# Mutating a nanobody against a DUF5085 family protein

The target was a DUF5085 family protein from Bacillales: MVIEYETIMHKNVVWHTYEIHYSQFEMALEDFNEKLVKANLTIAGPLFYALYNIPFDERMLIDIFIPVEQSYVPKESDLFFQSYFYMDQMLMTRVRSNFETETEHAYDELFQFAVNHGYKINSPIFHILRGDDEGQWVEIKVKVFVDDSEELGL

The starting nanobody, numbered sequentially along its chain, was: QVQLQESGGGLVQAGGSLRLSCAASGRTFFILAMGWYRQAPGKERELVATIKYFGETNYADSVRGRFTIARDNAKNTVYLQMNSLNPEDTAVYYCNARVLLLDTGRLETYWGQGTQVTVSS

Predicted starting complex, target first:
């Protein structure tokens, strides 16, 4: 089920870029965690990642993000810092099982919804890791805009 | 605190099958990877099977083709289907999980208490 008008909004977000094969995803998360520990950062929100490409060759270009309480990062941290992360006008769907197959199904659902509503996708694909003691899921979000400028006229 | 609880162990005759389950519970977490290890009396704990976030599996050579690992993320549970069991499979089987703690952002490894599997000849 696709939900409209979703937002990602956080203060003090740190991030790092990875170009990896799917099988290296856990190693990228380990590396990111090590950078956070070395920088002595305190998290203030969920871990999320942005996928910039459709990985037909099984390679992913991603940024991994987490909001932190600190308003800066140490110079030596090997982390990028953004004081404000804000993205609105997003479509969202959830994946709860079989992440390897249902994630691609979710992308198709979002893309088809965008086509059916005359939207263009204008962001990478965001993945927010969620969980509780009952189970875990991923929120998948993309930003959209209306591609109907000629019909609006002048 | 994340807790892992194994079940499904027991006594089975050679050639038989058994299915182990491992359920995770506790504080708010996200499981990145899960696995099964075993330890026979007098031996070191050894890897049996792992399953990663995107579903990639890895098996010890001694169990390849006989054992299948699978996970159900909606229930925070991993399974090990063990077919064509032989007496050399007798061991205590432990599950583990590599977990992202959602309240701290830390990556941690947790182990279950183990479940006994005994294969009689």
């Amino acid at each position: 089920m696709v939900i409209e008008y979703e937002t990602i909004m956080h203060k003090n977000v740190v991030w790092h870029t990875y170009e990896i094969h799917y099988s290296q995803f856990e190693m990228a998360l380990e590396d990111f965690n090590e950078k956070l520990v070395k920088a002595n950062l305190t998290i203030a929100g969920p871990l999320f990642y942005a996928l910039y490409n459709i990985p037909f060759d099984e390679r992913m270009l991603i940024d991994i993000f987490i909001p932190v309480e600190q308003s800066y990062v140490p110079k030596e941290s090997d982390l990028f810092f953004q004081s404000y992360f804000y993205m609105d006008q997003m479509l969202m769907t959830r994946v709860r099982s079989n992440f390897e197959t249902e994630t691609e199904h979710a992308y198709d659902e979002l893309f088809q919804f965008a086509v059916n509503h005359g939207y263009k996708i204008n962001s990478p694909i965001f993945h927010i890791l969620r969980g509780d003691d009952e189970g875990q899921w991923v929120e998948i979000k993309v930003k959209v805009f209306v591609d109907d400028s000629e019909e609006l006229g002048l | 605190q994340v807790q892992l609880q194994e079940s499904g162990g027991g006594l089975v005759q050679a050639g038989g099958s058994l299915r182990l389950s491992c359920a995770a519970s506790g504080r708010t977490f996200f499981i990145l990877a899960m696995g099964w290890y075993r330890q026979a009396p007098g031996k070191e704990r050894e890897l049996v099977a792992t399953i990663k976030y995107f579903g990639e599996t890895n098996y010890a050579d001694s169990v390849r083709g006989r054992f299948t690992i699978a996970r159900d993320n909606a229930k925070n549970t991993v399974y090990l289907q063990m077919n064509s069991l032989n007496p050399e499979d007798t061991a205590v089987y432990y599950c583990n999980a590599r977990v992202l703690l959602l309240d701290t952002g830390r990556l941690e490894t947790y182990w279950g208490q183990g479940t006994q599997v005994t294969v009689s000849s």

All structures and effects on binding here were presumably reasonable guesses from a structure prediction model, and none was measured.

## CDR3 and the patch around target Leu47

The first candidate, p.Gly105Leu in CDR3, was predicted to leave binding about unchanged. Gly105 had only grazed the target's Asn33 and Ile43, whereas leucine packed against both and reached Leu36, Leu47 and Ile66, a largely hydrophobic patch. Meanwhile, the nanobody's Lys52 and Tyr53 lost hydrogen bonds to target Ser23 and Glu26, respectively, which may have offset the gain. The starting design remained the parent sequence.

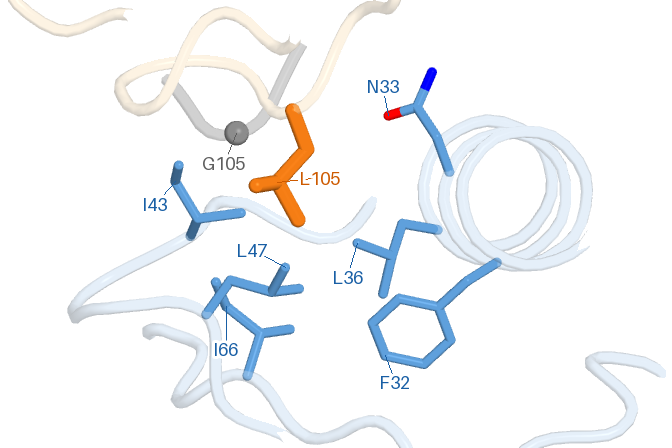
The p.Gly105Leu site, with the old residue in gray, the new one in orange and target residues including Asn33, Ile43 and Leu47 in blue. Here and below, any dashes link polar atoms that lie close in one sampled model; the discussion ignores those that don't recur across predictions.

The combination p.Ile31His/p.Tyr53Leu/p.Arg98Lys/p.Gly105Ser was predicted to diminish binding sharply. No reliable complex emerged, so only the old contacts offered clues. Tyr53 in CDR2 had rested against the target's Phe25 and Phe99, and Arg98 in CDR3 had formed a salt bridge with its Glu30. Losing the aromatic ring was a plausible cost, but no mutation could be singled out.

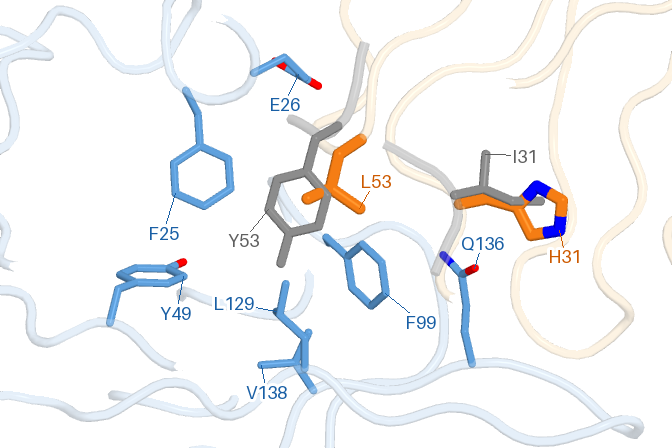
The p.Tyr53Leu and p.Ile31His mutations near target Phe25, Phe99 and Gln136.

A large drop in binding was also predicted for p.Ile31Val/p.Leu100Phe/p.Asp103Glu/p.Gly105Asn, which could not be placed with confidence. Ile31 in CDR1 had bonded to target Gln136 through its backbone, as valine could in principle do too. In CDR3, Leu100 had packed against target Leu47, so phenylalanine may have crowded that spot, while Asn105 brought a polar amide toward the same greasy patch.

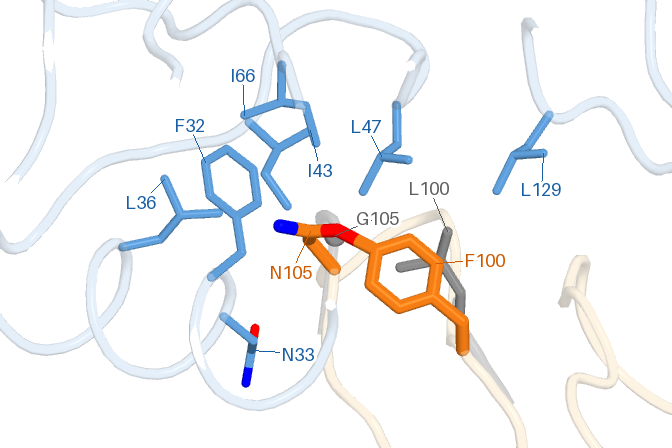
The p.Gly105Asn and p.Leu100Phe mutations beside target Asn33, Leu47 and Leu129.

## CDR1, CDR2 and the target's aromatic residues

Next, p.Phe30Asp/p.Gly55His was predicted to diminish binding severely and gave no dependable pose. Phe30 in CDR1 had sat against the target's Phe99, Leu129, Gln136 and Val138, while Gly55 in CDR2 merely brushed its Glu100. Burying a carboxylate on that mostly nonpolar surface would be expensive, making aspartate the likelier culprit, although histidine could have contributed.

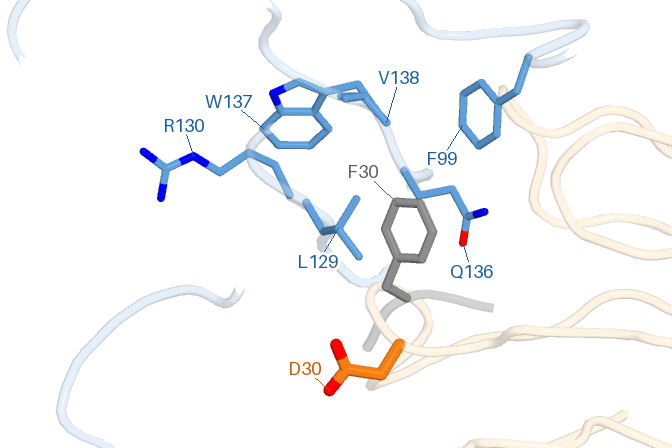
The p.Phe30Asp mutation, laid onto the parent's pose, near target Phe99, Leu129 and Val138.

The candidate p.Thr28Ser/p.Phe54Leu was predicted to boost binding and became the parent sequence. Ser28 in CDR1 stayed at the fringe near target Gly131, and Leu54 in CDR2 kept phenylalanine's contacts with target Tyr22, Phe25 and Met60. The nanobody's Tyr53 now packed against and hydrogen-bonded to target Tyr49, although its Phe30 lost touch with target Phe99. The smaller leucine may have let its neighbor settle in, but the two mutations were not separated.

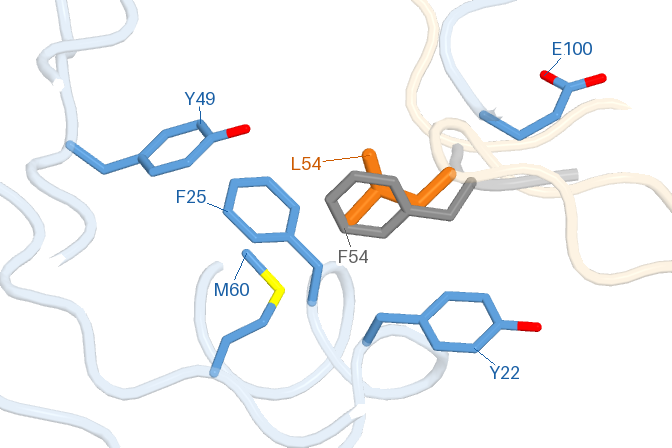
The p.Phe54Leu mutation among target Tyr22, Phe25, Tyr49 and Met60.

With p.Tyr53Val/p.Glu56Ile/p.Leu102Asp/p.Arg106Gln, predicted binding fell steeply, and no trustworthy pose remained. Valine could hardly have spanned the target's Phe25, Tyr49, Phe99 and Val138 as Tyr53 had. Isoleucine lacked the carboxylate with which Glu56 could bond to target Ser23, and aspartate put a charge where Leu102 had leaned on target Arg130 and Gly131. Arg106 had been peripheral. These possible costs could not be disentangled.

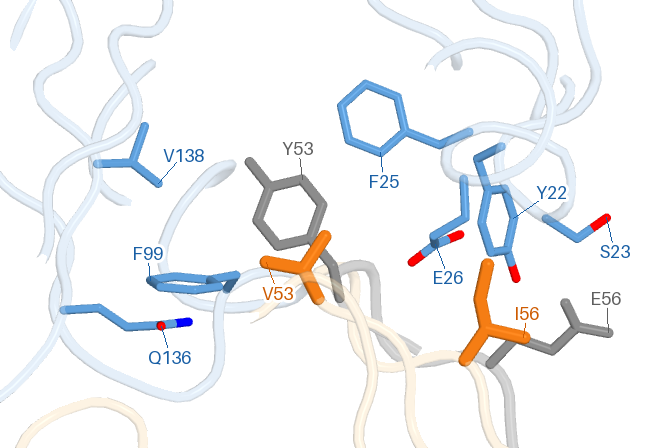
The p.Tyr53Val and p.Glu56Ile mutations near target Ser23, Phe25 and Phe99.

## CDR3 along the helix bearing target Glu30

On its own, p.Arg98Lys was predicted to diminish binding. Lysine kept the salt bridge to target Glu30, so the contacts did not explain the loss. Arginine's broader guanidinium group may simply have offered better hydrogen-bonding geometry.

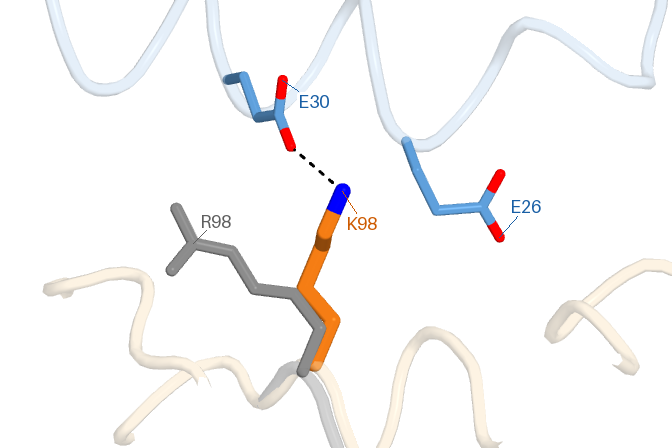
The p.Arg98Lys mutation facing target Glu26 and Glu30.

The pair p.Tyr53Met/p.Arg98Pro was predicted to diminish binding drastically, leaving the complex uncertain. Methionine was hydrophobic but had neither a ring to set against the target's aromatic residues nor a hydroxyl for its Tyr49. Proline removed the charge that had paired with target Glu30 and may also have distorted the base of CDR3.

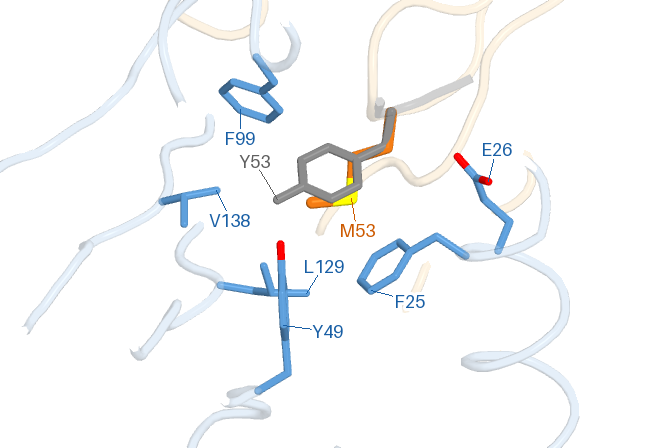
The p.Tyr53Met mutation near target Phe25, Tyr49 and Phe99.

Tried on the parent sequence carrying Ser28 and Leu54, p.Gly105Leu was predicted to boost binding and was carried forward. Glycine's backbone hydrogen bond to target Asn33 gave way to leucine packing against the target's Phe32, Asn33, Ile43, Leu47 and Ile66, presumably burying nonpolar surface that glycine left open.

Elsewhere, the nanobody's Leu32 reached target Phe25 and its Thr57 bonded to target Glu100. CDR2 also gave up contacts with target Tyr22 and Ser23, and its Glu56 came near the like-charged target Glu58. Since the same mutation had earlier been neutral, its predicted value apparently depended on how the other loops sat.

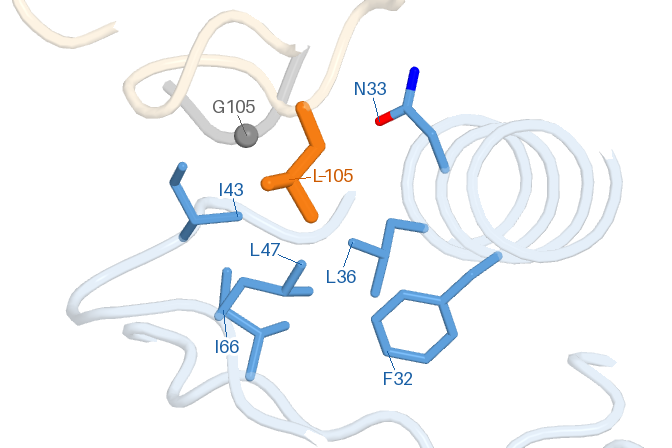
The p.Gly105Leu mutation among target Phe32, Asn33, Ile43, Leu47 and Ile66.

A boost in binding was predicted for p.Gly26Ser/p.Arg106Glu/p.Leu107Val/p.Glu108Gly, which became the new parent sequence. The mutated positions explained little. Ser26 in CDR1 skimmed target Asp132 and Asp133, Glu106 stayed marginal beside target Asn33, and position 108 made no persistent contact. Val107 kept target Glu30 but lost leucine's contacts with target Glu26 and Leu29.

The benefit may have been indirect. The nanobody's Phe29 backbone and framework Asn76 gained hydrogen bonds to target Gln136, while its Phe30 and framework Arg71 lost contacts there, Arg71 now packing against target Phe99.

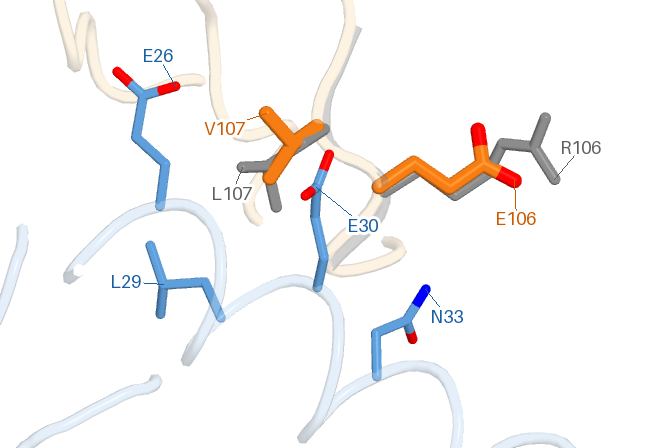
The p.Leu107Val and p.Arg106Glu mutations alongside target Glu26, Leu29, Glu30 and Asn33.

## The surfaces around target Phe99 and Met60

The candidate p.Phe30Tyr/p.Leu54Phe/p.Asp103Ser/p.Val107Pro was predicted to diminish binding greatly and had no convincing pose. Tyrosine added a hydroxyl where Phe30 had met the target's nonpolar Phe99, Leu129 and Val138, and phenylalanine added bulk where Leu54 had met its Phe25 and Met60. Asp103 had scarcely reached the target, but proline in place of Val107 could have bent CDR3. The cause stayed unresolved.

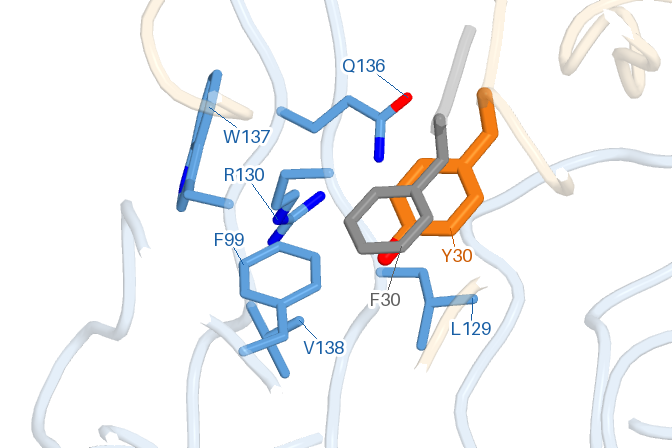
The p.Phe30Tyr mutation near target Phe99, Leu129 and Val138.

For p.Ser26Tyr/p.Ile31Val/p.Tyr53Arg/p.Thr57Asn, the prediction was much diminished binding. Tyr26 gained a backbone hydrogen bond with target Asp133, and Val31 preserved isoleucine's contacts with target Gln136. Arg53 still reached the target's Tyr49 and Phe99 but lost its Phe25, Leu129 and Val138, while Asn57 lost threonine's hydrogen bond to target Glu100. A charged chain was probably a poor substitute for the ring at position 53, even with the bond to Tyr49 retained.

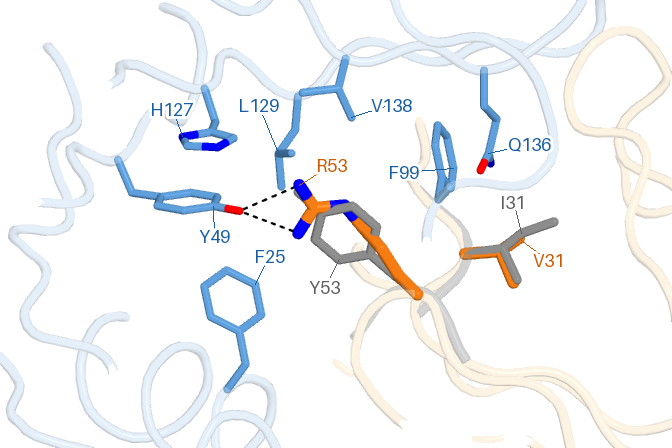
The p.Tyr53Arg and p.Ile31Val mutations near target Tyr49, Phe99 and Gln136.

Restoring two starting residues with p.Ser26Gly/p.Leu54Phe was predicted to diminish binding. Gly26 remained peripheral, and Phe54 added target Tyr22 to leucine's contacts. However, the nanobody's Tyr53 lost its hydrogen bond to target Tyr49, and its Phe29 lost backbone bonds to target Gly131 and Gln136. Contacts regained around target Arg96 and Gln136 evidently did not compensate. This fitted the idea that a ring at position 54 hindered Tyr53, without isolating it.

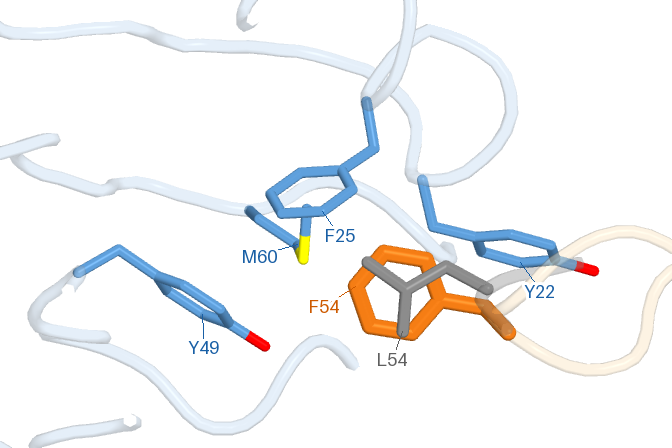
The p.Leu54Phe mutation among target Tyr22, Phe25, Tyr49 and Met60.

Binding was predicted to diminish heavily with p.Ser26Trp/p.Ile51Thr/p.Leu54Phe/p.Leu100Pro, for which no credible complex was found. Of the replaced residues, only Leu54 had packed firmly, against target Phe25 and Met60, so the contacts explained little. Threonine in CDR2 or proline in CDR3 might have disturbed the loops themselves.

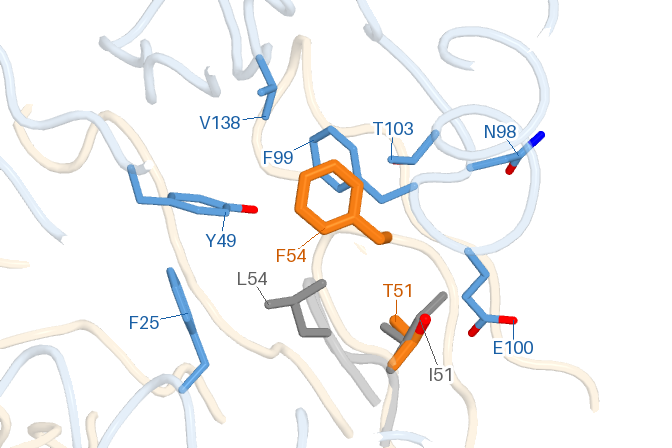
The p.Leu54Phe and p.Ile51Thr mutations, laid onto the parent's pose, near target Phe25, Tyr49 and Glu100.

## The acidic pair of target Glu26 and Glu30

Applied to the current parent sequence, p.Arg98Lys was again predicted to diminish binding. Arg98 had by now bridged both target glutamates, whereas lysine only packed against Glu26. Framework Asn73 also lost its hold on target Arg96. The forked guanidinium probably suited this pair of carboxylates better than a single amino group did.

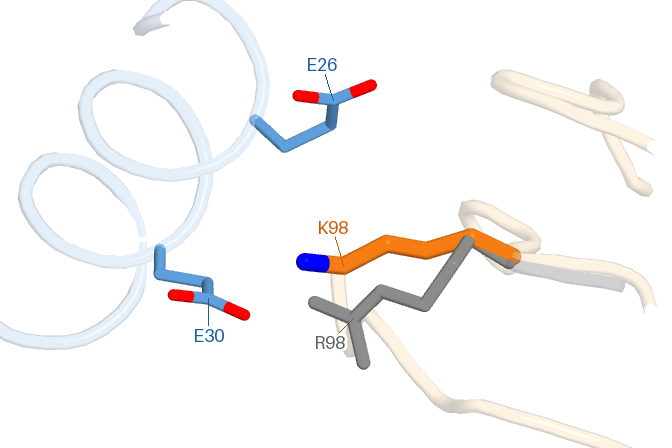
The p.Arg98Lys mutation beside target Glu26 and Glu30.

## What the target wants from a binder

The best design carried p.Gly26Ser/p.Thr28Ser/p.Phe54Leu/p.Gly105Leu/p.Arg106Glu/p.Leu107Val/p.Glu108Gly. It had a confidently modelled interface and was predicted to bind far better than the starting nanobody.

Its sequence was: QVQLQESGGGLVQAGGSLRLSCAASSRSFFILAMGWYRQAPGKERELVATIKYLGETNYADSVRGRFTIARDNAKNTVYLQMNSLNPEDTAVYYCNARVLLLDTLEVGTYWGQGTQVTVSS

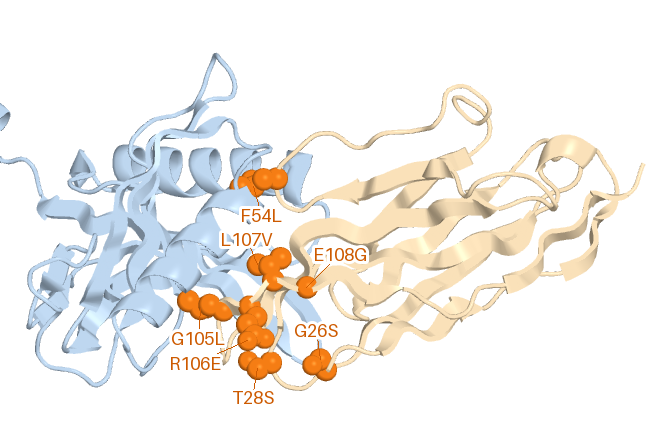
The whole complex, with the target in pale blue, the nanobody in pale orange and side chains that differ from the start as orange spheres.

The predictions favored aromatic side chains on the target surface around Phe99, Leu129 and Val138, supplied by the nanobody's Phe30 and Tyr53, the latter also bonding to target Tyr49. They favored leucine at nanobody position 54, against target Phe25 and Met60. These preferences all rested on combined mutations.

Single mutations gave firmer support at two nanobody positions. Arginine was favored over lysine at 98, facing target Glu26 and Glu30, and leucine over glycine at 105, on the patch around target Leu47, though only in the Ser28/Leu54 background. Around these, the CDR1 backbone and framework Asn73 and Asn76 supplied hydrogen bonds to the target's Gly131 to Gln136 stretch, and the nanobody's Thr57 bonded to target Glu100.

The predictions argued against shortening Arg98 to lysine and, more tentatively, against removing the ring of Tyr53, adding polarity at position 30, restoring phenylalanine at 54 or putting proline into the nanobody's CDR3.